Student: How does a small protein grip a site made of an exposed strand edge, greasy side chains and scattered charges?

Tutor: It has to satisfy the strand's backbone hydrogen bonds while fitting the side chains around them. Here that site is on the allosteric (dimerisation) domain of a Myxococcota 2-isopropylmalate synthase, LeuA. All the structures and binding changes we discuss are computed, not measured.

Student: The target reads: MTQRPEQNLDIIKRALGADYLEHRILGLVLEEDFETGQSTVRVDLSDPDGNNRYTVEGTGVGLVDALTHALLSRFAPEYRSLETIEFTGFDVQAKFDTKNERSGADAIGVVSLEVRNSEGQVFTFADSSRSIASSAARAVLAAVEYFVNSERAYVSLYRALRDAKERDRPDLVARYTRELAEVVKSTSYTEVIERIKSELD

The starting minibinder, our initial baseline, reads: MKFSGKFESEEKFRVKSKKEAFFLIHQFQLLFLMVASAMYRIARRRRRRDDDDDDDGTVDAHLRFRYDPDSGILRPKIIVEAN

Predicted starting complex, target first:
Amino acid sequence: MTQRPEQNLDIIKRALGADYLEHRILGLVLEEDFETGQSTVRVDLSDPDGNNRYTVEGTGVGLVDALTHALLSRFAPEYRSLETIEFTGFDVQAKFDTKNERSGADAIGVVSLEVRNSEGQVFTFADSSRSIASSAARAVLAAVEYFVNSERAYVSLYRALRDAKERDRPDLVARYTRELAEVVKSTSYTEVIERIKSELD
Amino acid sequence: MKFSGKFESEEKFRVKSKKEAFFLIHQFQLLFLMVASAMYRIARRRRRRDDDDDDDGTVDAHLRFRYDPDSGILRPKIIVEAN
Repeated sequence: MTQRPEQNLDIIKRALGADYLEHRILGLVLEEDFETGQSTVRVDLSDPDGNNRYTVEGTGVGLVDALTHALLSRFAPEYRSLETIEFTGFDVQAKFDTKNERSGADAIGVVSLEVRNSEGQVFTFADSSRSIASSAARAVLAAVEYFVNSERAYVSLYRALRDAKERDRPDLVARYTRELAEVVKSTSYTEVIERIKSELD
Repeated sequence: MKFSGKFESEEKFRVKSKKEAFFLIHQFQLLFLMVASAMYRIARRRRRRDDDDDDDGTVDAHLRFRYDPDSGILRPKIIVEAN
């Protein structure tokens, strides 16, 4: 069953406001060792303003595997939802103009990643640019950020719901219950939800 | 030798692990680049030969993978078309 991320992102962004976690990729280095078949990536990240710079590193077989290790392993210890997803698809599309003698260097590509959660729901993340490697990195980052922010939004909404119940505000209880249901339905954090509930209680 | 304007390959593999799947993905990425480059060069050579041709030539390239970790089935697909 295919998810509709646009609807979910609106709820997530409203729930988090300024706490919405977002990164900017500043640079990417790919190294391949042909004898071992291992790829290593280093991805330079910052906040959206270009501040708070740091680097993540990962290894794997090929670019996408190394990128997922770099980005998922960096965030997965803090966000258990990232341990429940699998990458199940990858698309690259490009169009080369044969009239331009240098068009091979100018081609714009679209990279699309398919991710499946533990409940079989499928999510798609895409990016386009003149660099397939850069677009792959941004697509993996988009997947990581989606699940990270979904988990953060769940915690925020759960606390808001509990507070609304304590203040005897049935209008807010109805709203937050609906918004929580949408976040859970679109991300399917069954194992993570049980952990969050136990920690917040 | 007559050149076709389209290359298409669709395969099915059963892999033992995610590492094996990504290895095949890497190999198909290399094949994809070689095929797209070759078709681009052929399309440009034909355009030069047909100097009066008003054809607005492009090479459209699409690489796709689908991997099912439950069954271990990997389905790579390559389509490269000179238009």

The binder's second strand pairs with the target's edge, with its first helix alongside. On that strand, Phe65 shares backbone hydrogen bonding with target Phe90 and rests against it. Does Phe65Leu give better affinity?

Tutor: Yes, far better predicted affinity, and this candidate becomes the baseline. Leucine keeps both interactions, while binder Phe22 and Ile25 now reach target Phe87, and binder His26 hydrogen-bonds to target Glu32. Despite some lost polar contacts, the smaller side chain probably lets the helix settle closer.

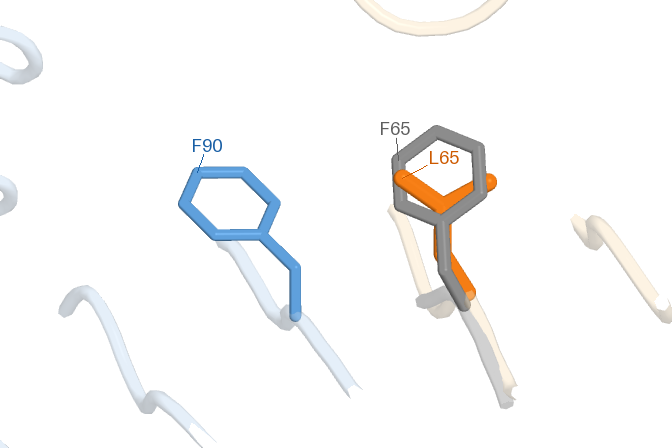
Phe65Leu beside target Phe90, with the old side chain gray, the new one orange and target residues blue. In every panel, a dashed line is a polar contact in that particular model; the description keeps to bonds found in a majority of the models.

Student: Ala21, in the binder's first helix, makes no lasting target contact. Could Ala21Phe weaken the interaction?

Tutor: Yes, the model says it does, so the baseline stands. The ring reaches target Phe87, but binder Ile25 shifts from Phe87 to Phe90, and His26 loses target Glu32. The added bulk may disturb the helix's seating.

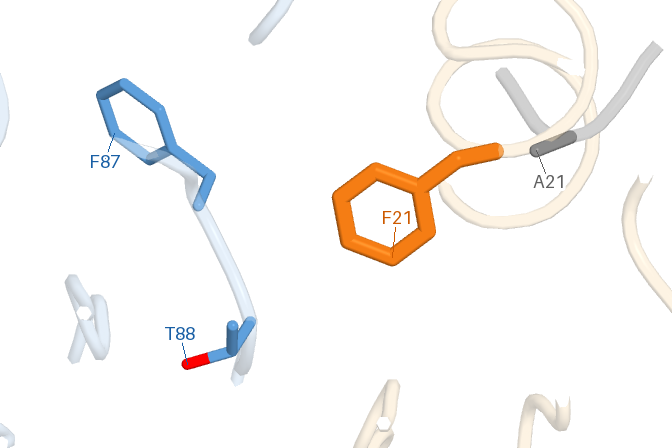
Ala21Phe with target Phe87 and Thr88.

Student: On the binder's strand, Arg66 forms salt bridges with target Asp91 and Glu114, and Tyr67 pairs with Thr88's backbone. With Arg66Lys and Tyr67Trp together, does the binder hold on differently?

Tutor: Yes, its predicted hold loosens, and both are dropped. Tryptophan keeps the backbone pairing, but lysine bridges only to Glu114, and binder Arg64 stops leaning on Asp91. Thinner contact there may matter, though neither mutation can be singled out.

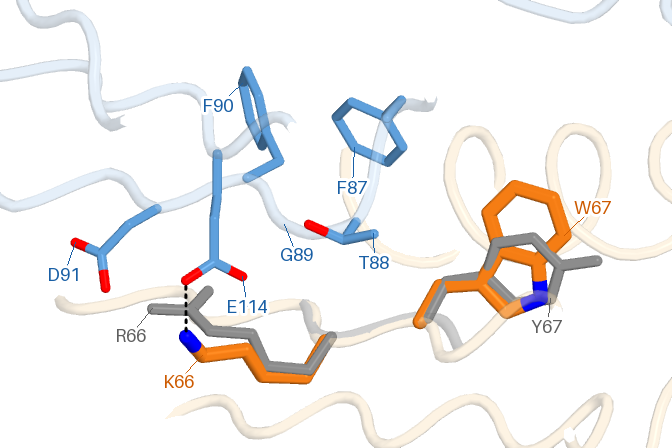
Arg66Lys and Tyr67Trp with target Phe87, Thr88, Asp91 and Glu114.

Student: In the binder's helix, Lys18 has no stable target partner and Ile25 touches target Phe87. With Lys18Gln and Ile25Leu, would binding get stronger?

Tutor: Yes, it is predicted to, and this becomes the baseline. Gln18 hydrogen-bonds to Phe87's backbone, Leu25 nestles against target Val64 and Phe90, and binder Lys19 gains a salt bridge to target Asp65. The helix seems better fitted, but the credit belongs to the pair.

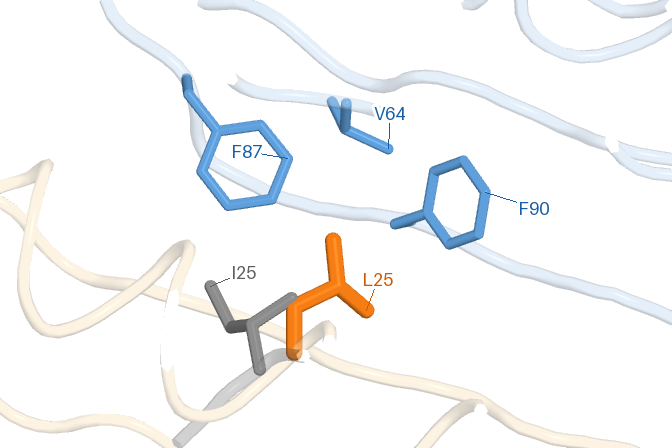
Ile25Leu with target Val64, Phe87 and Phe90.

Student: Binder Tyr67 now lies against target Phe87 and Thr88. Does Tyr67Trp alone improve binding, or is it a liability?

Tutor: Neither; it is predicted to be neutral, so tyrosine stays. Tryptophan gives up packing against Thr88 but keeps Phe87 and the backbone pairing, suggesting that either ring serves.

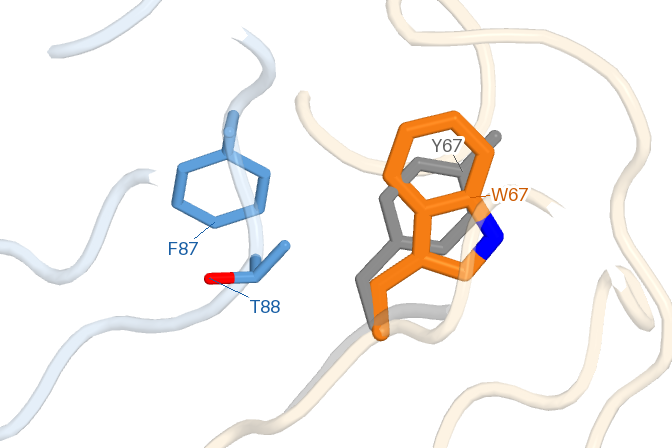
Tyr67Trp with target Phe87 and Thr88.

Student: Leu63, midway along the binder's strand, meets target Val92 through both backbone and side chain. Assume Leu63Val. Is binding predicted to drop?

Tutor: Yes, sharply, and leucine stays. The model finds no reliable way to place this binder, so there are no contacts to read. Valine is shorter and branches next to the backbone, which may spoil the fit.

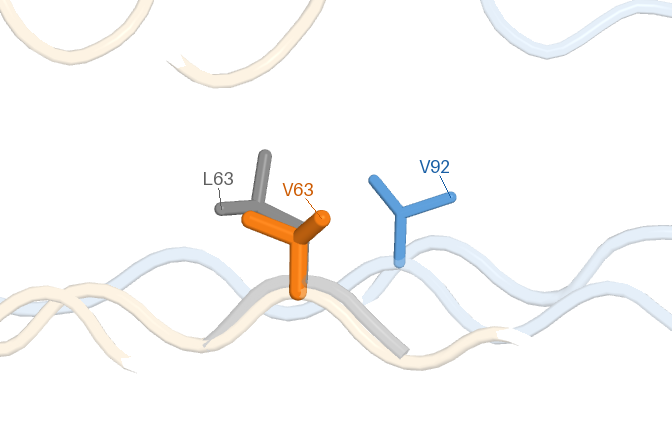
Leu63Val with target Val92.

Student: Gly57, in the loop before that strand, hydrogen-bonds through its backbone to target Thr98. Does Gly57Ile give better affinity?

Tutor: No, predicted affinity is about equal, and the baseline holds. Isoleucine keeps the hydrogen bonding and adds packing against Thr98. There seems to be room here, but little reward for filling it.

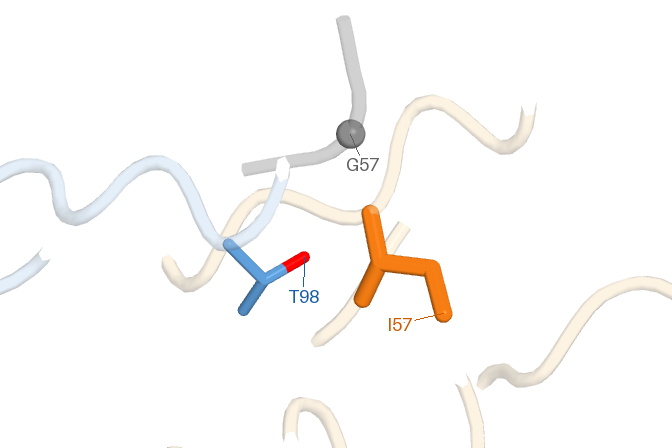
Gly57Ile with target Thr98.

Student: Binder Tyr67 touches target Phe87 and Thr88, while Ala82, in the binder's third strand, has no regular target contact. Could Tyr67Trp with Ala82Met weaken the interaction?

Tutor: Unlikely; predicted binding stays similar, and neither is kept. Tryptophan again retains Phe87, and methionine finds no partner. A salt bridge from binder Asp60 to target Lys95 appears as Lys19's disappears, perhaps an even trade.

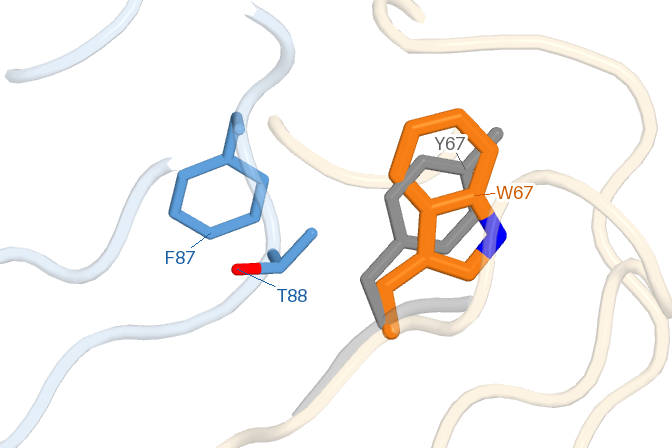
Tyr67Trp with target Phe87 and Thr88.

Student: The binder's loop residue Asp56 only grazes target Lys99, and its strand residue Ala61 pairs with target Ala94's backbone. Do Asp56Glu and Ala61Arg change its hold?

Tutor: Yes, the predicted hold is far weaker, with no trustworthy bound arrangement, so both are dropped. A long, charged arginine might crowd the paired strands, but the glutamate's share is unknown.

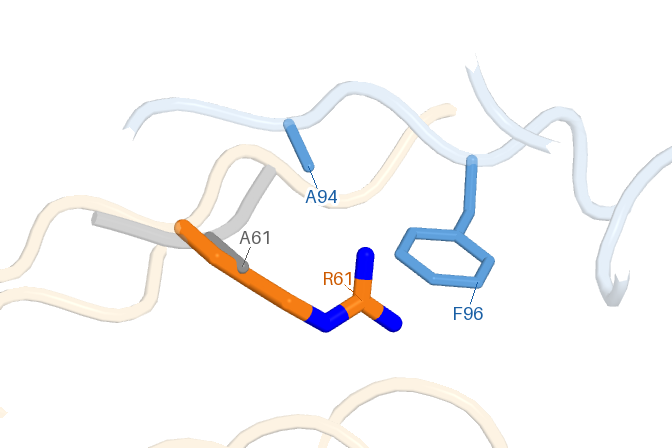
Ala61Arg with target Ala94 and Phe96.

Student: From the binder's helix, Phe22 presses on target Val64, Asp65 and Phe87. Would Phe22Met make binding stronger?

Tutor: No, it is expected to stay about the same, so phenylalanine remains. Methionine covers the same residues, although binder Gln18 and Lys19 lose their polar links. Hydrophobic bulk seems to matter more here than a ring.

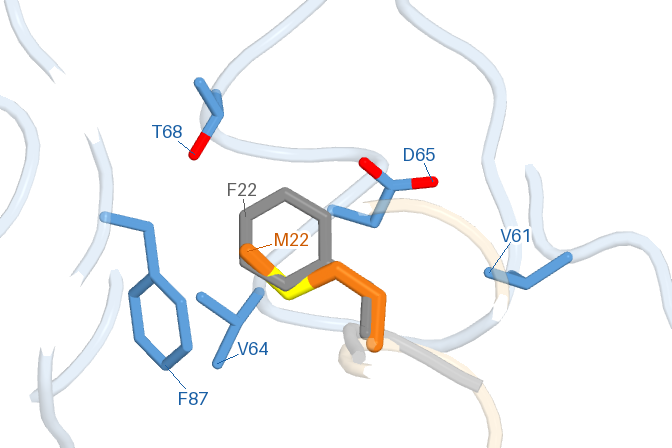
Phe22Met with target Val64, Asp65 and Phe87.

Student: Further along that helix, Phe32 touches target Val92. Is Phe32Tyr an improvement or a liability?

Tutor: Neither, by prediction, and it is not adopted. The ring still meets Val92, and the added hydroxyl gains no target partner, which may explain the indifference.

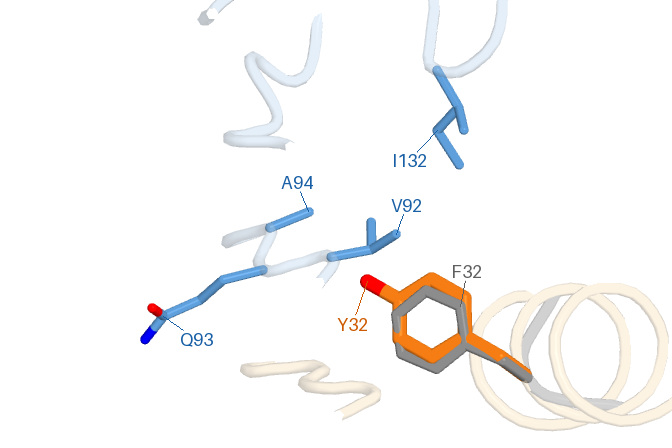
Phe32Tyr with target Val92, Ala94 and Ile132.

Student: Return to binder Leu63, against target Val92. With Leu63Ile, is binding predicted to drop?

Tutor: Yes, steeply, so leucine remains. Isoleucine keeps the Val92 contacts, yet binder His62 loses its hydrogen bond to target Asp91, and binder Leu65 and Tyr67 both leave Phe87. Isoleucine matches leucine's size but shares valine's early branch, so shape is the likely problem.

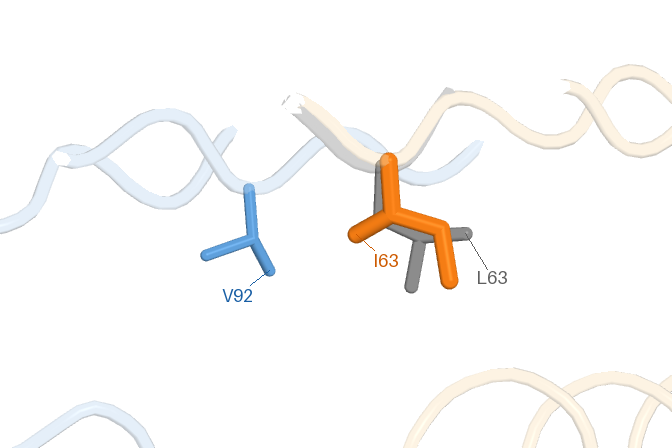
Leu63Ile with target Val92.

Student: Binder Arg66 bridges target Asp91 and Glu114. Does Arg66Lys alone give better affinity?

Tutor: No, computed affinity is about equal, and arginine stays. Lysine keeps only Glu114, which apparently suffices. Both mutations of the earlier Arg66Lys and Tyr67Trp candidate are thus neutral alone on this newer baseline; the contacts don't settle why that pair suffered.

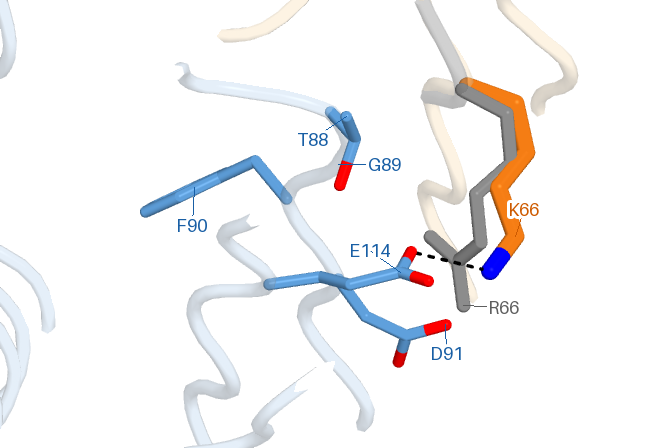
Arg66Lys with target Asp91 and Glu114.

Student: Tyr40, on the binder's helix, lies against target Phe96 and Thr98. Could Tyr40Glu weaken the interaction?

Tutor: Unlikely; the prediction is similar, leaving the baseline unchanged. Glutamate touches target Phe96 and Ser103 and hydrogen-bonds to Gly104's backbone, while binder Arg44 gains a bond to target Asp97's backbone. These polar contacts may compensate for the ring.

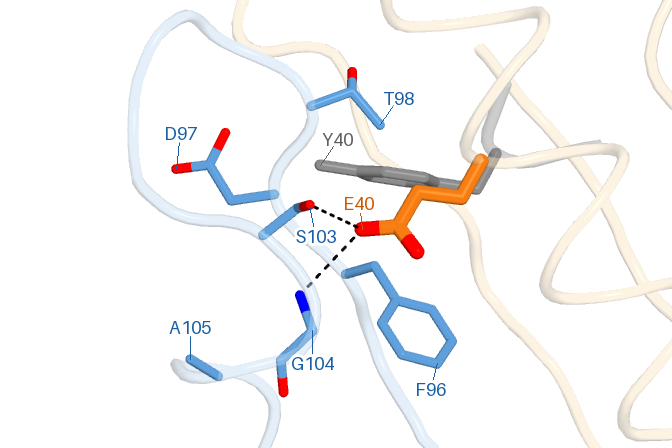
Tyr40Glu with target Phe96, Thr98, Ser103 and Gly104.

Student: Gln27, also in that helix, has no persistent target contact. With Gln27Lys, does the binder hold on differently?

Tutor: Not really, according to the model, and glutamine stays. Lysine finds no partner either, probably being too distant. Binder Lys19 and His26 lose their links to target Asp65 and Glu32 at no evident cost.

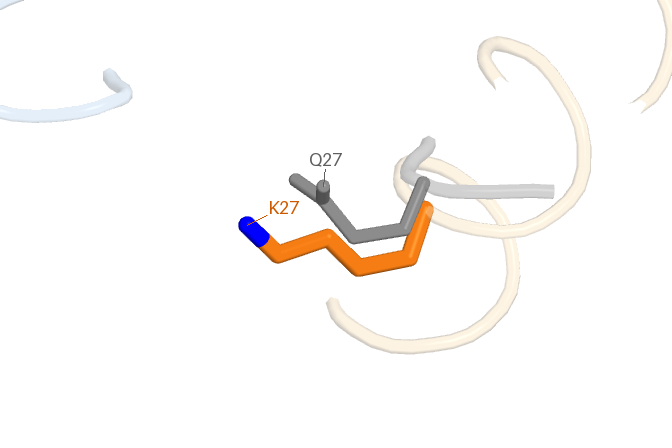
Gln27Lys, with no target residue close enough to draw.

Student: Binder Tyr67 rests on target Phe87 and Thr88. Would Tyr67Lys make binding stronger?

Tutor: No, it is predicted to weaken greatly, and tyrosine stays. Lysine keeps the backbone pairing and gains a salt bridge to target Glu86, but the ring's packing goes, and binder Asp68 and Asp70 lose target Arg116. Since tryptophan is tolerated, a ring probably anchors this end of the strand.

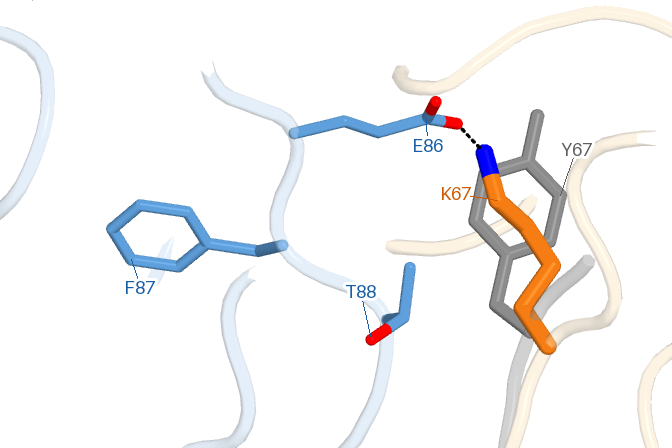
Tyr67Lys with target Glu86, Phe87 and Thr88.

Student: Which design comes out best overall?

Tutor: The one carrying Phe65Leu, Lys18Gln and Ile25Leu, predicted to bind far better than the start: MKFSGKFESEEKFRVKSQKEAFFLLHQFQLLFLMVASAMYRIARRRRRRDDDDDDDGTVDAHLRLRYDPDSGILRPKIIVEAN

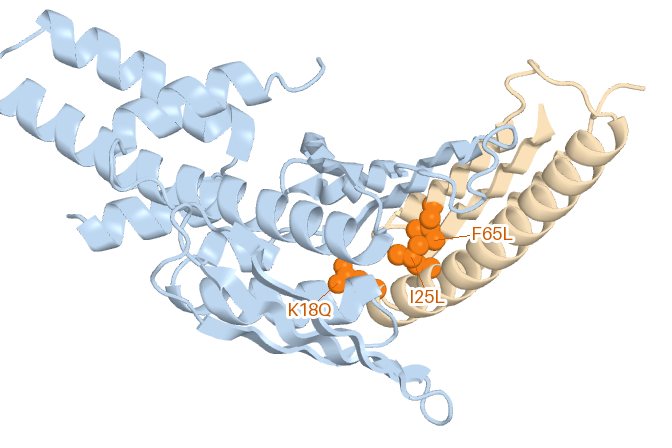
The final complex, with the target pale blue, the binder pale orange and side chains that differ from the start as orange spheres.

Student: So what does this target want from a binder?

Tutor: The predictions favor backbone pairing from binder Gly57 to Tyr67, along the target's edge from Thr98 to Thr88, backed by well-shaped hydrophobic side chains. On the binder, that means leucine at 63 against target Val92, leucine over phenylalanine at 65 by Phe90, and an aromatic ring at 67 on Phe87. In the helix, they favor Gln18 together with Leu25, and accept phenylalanine or methionine at 22. Arginine or lysine at 66 suits target Glu114, while binder positions 27, 32, 40 and 57 tolerate the substitutions tried.

They disfavor valine or isoleucine at 63, phenylalanine at 21, lysine at 67, and Asp56Glu combined with Ala61Arg, and they give reason for caution about combining Arg66Lys with Tyr67Trp. A new contact appears to be worth little if it unseats the neighboring ones.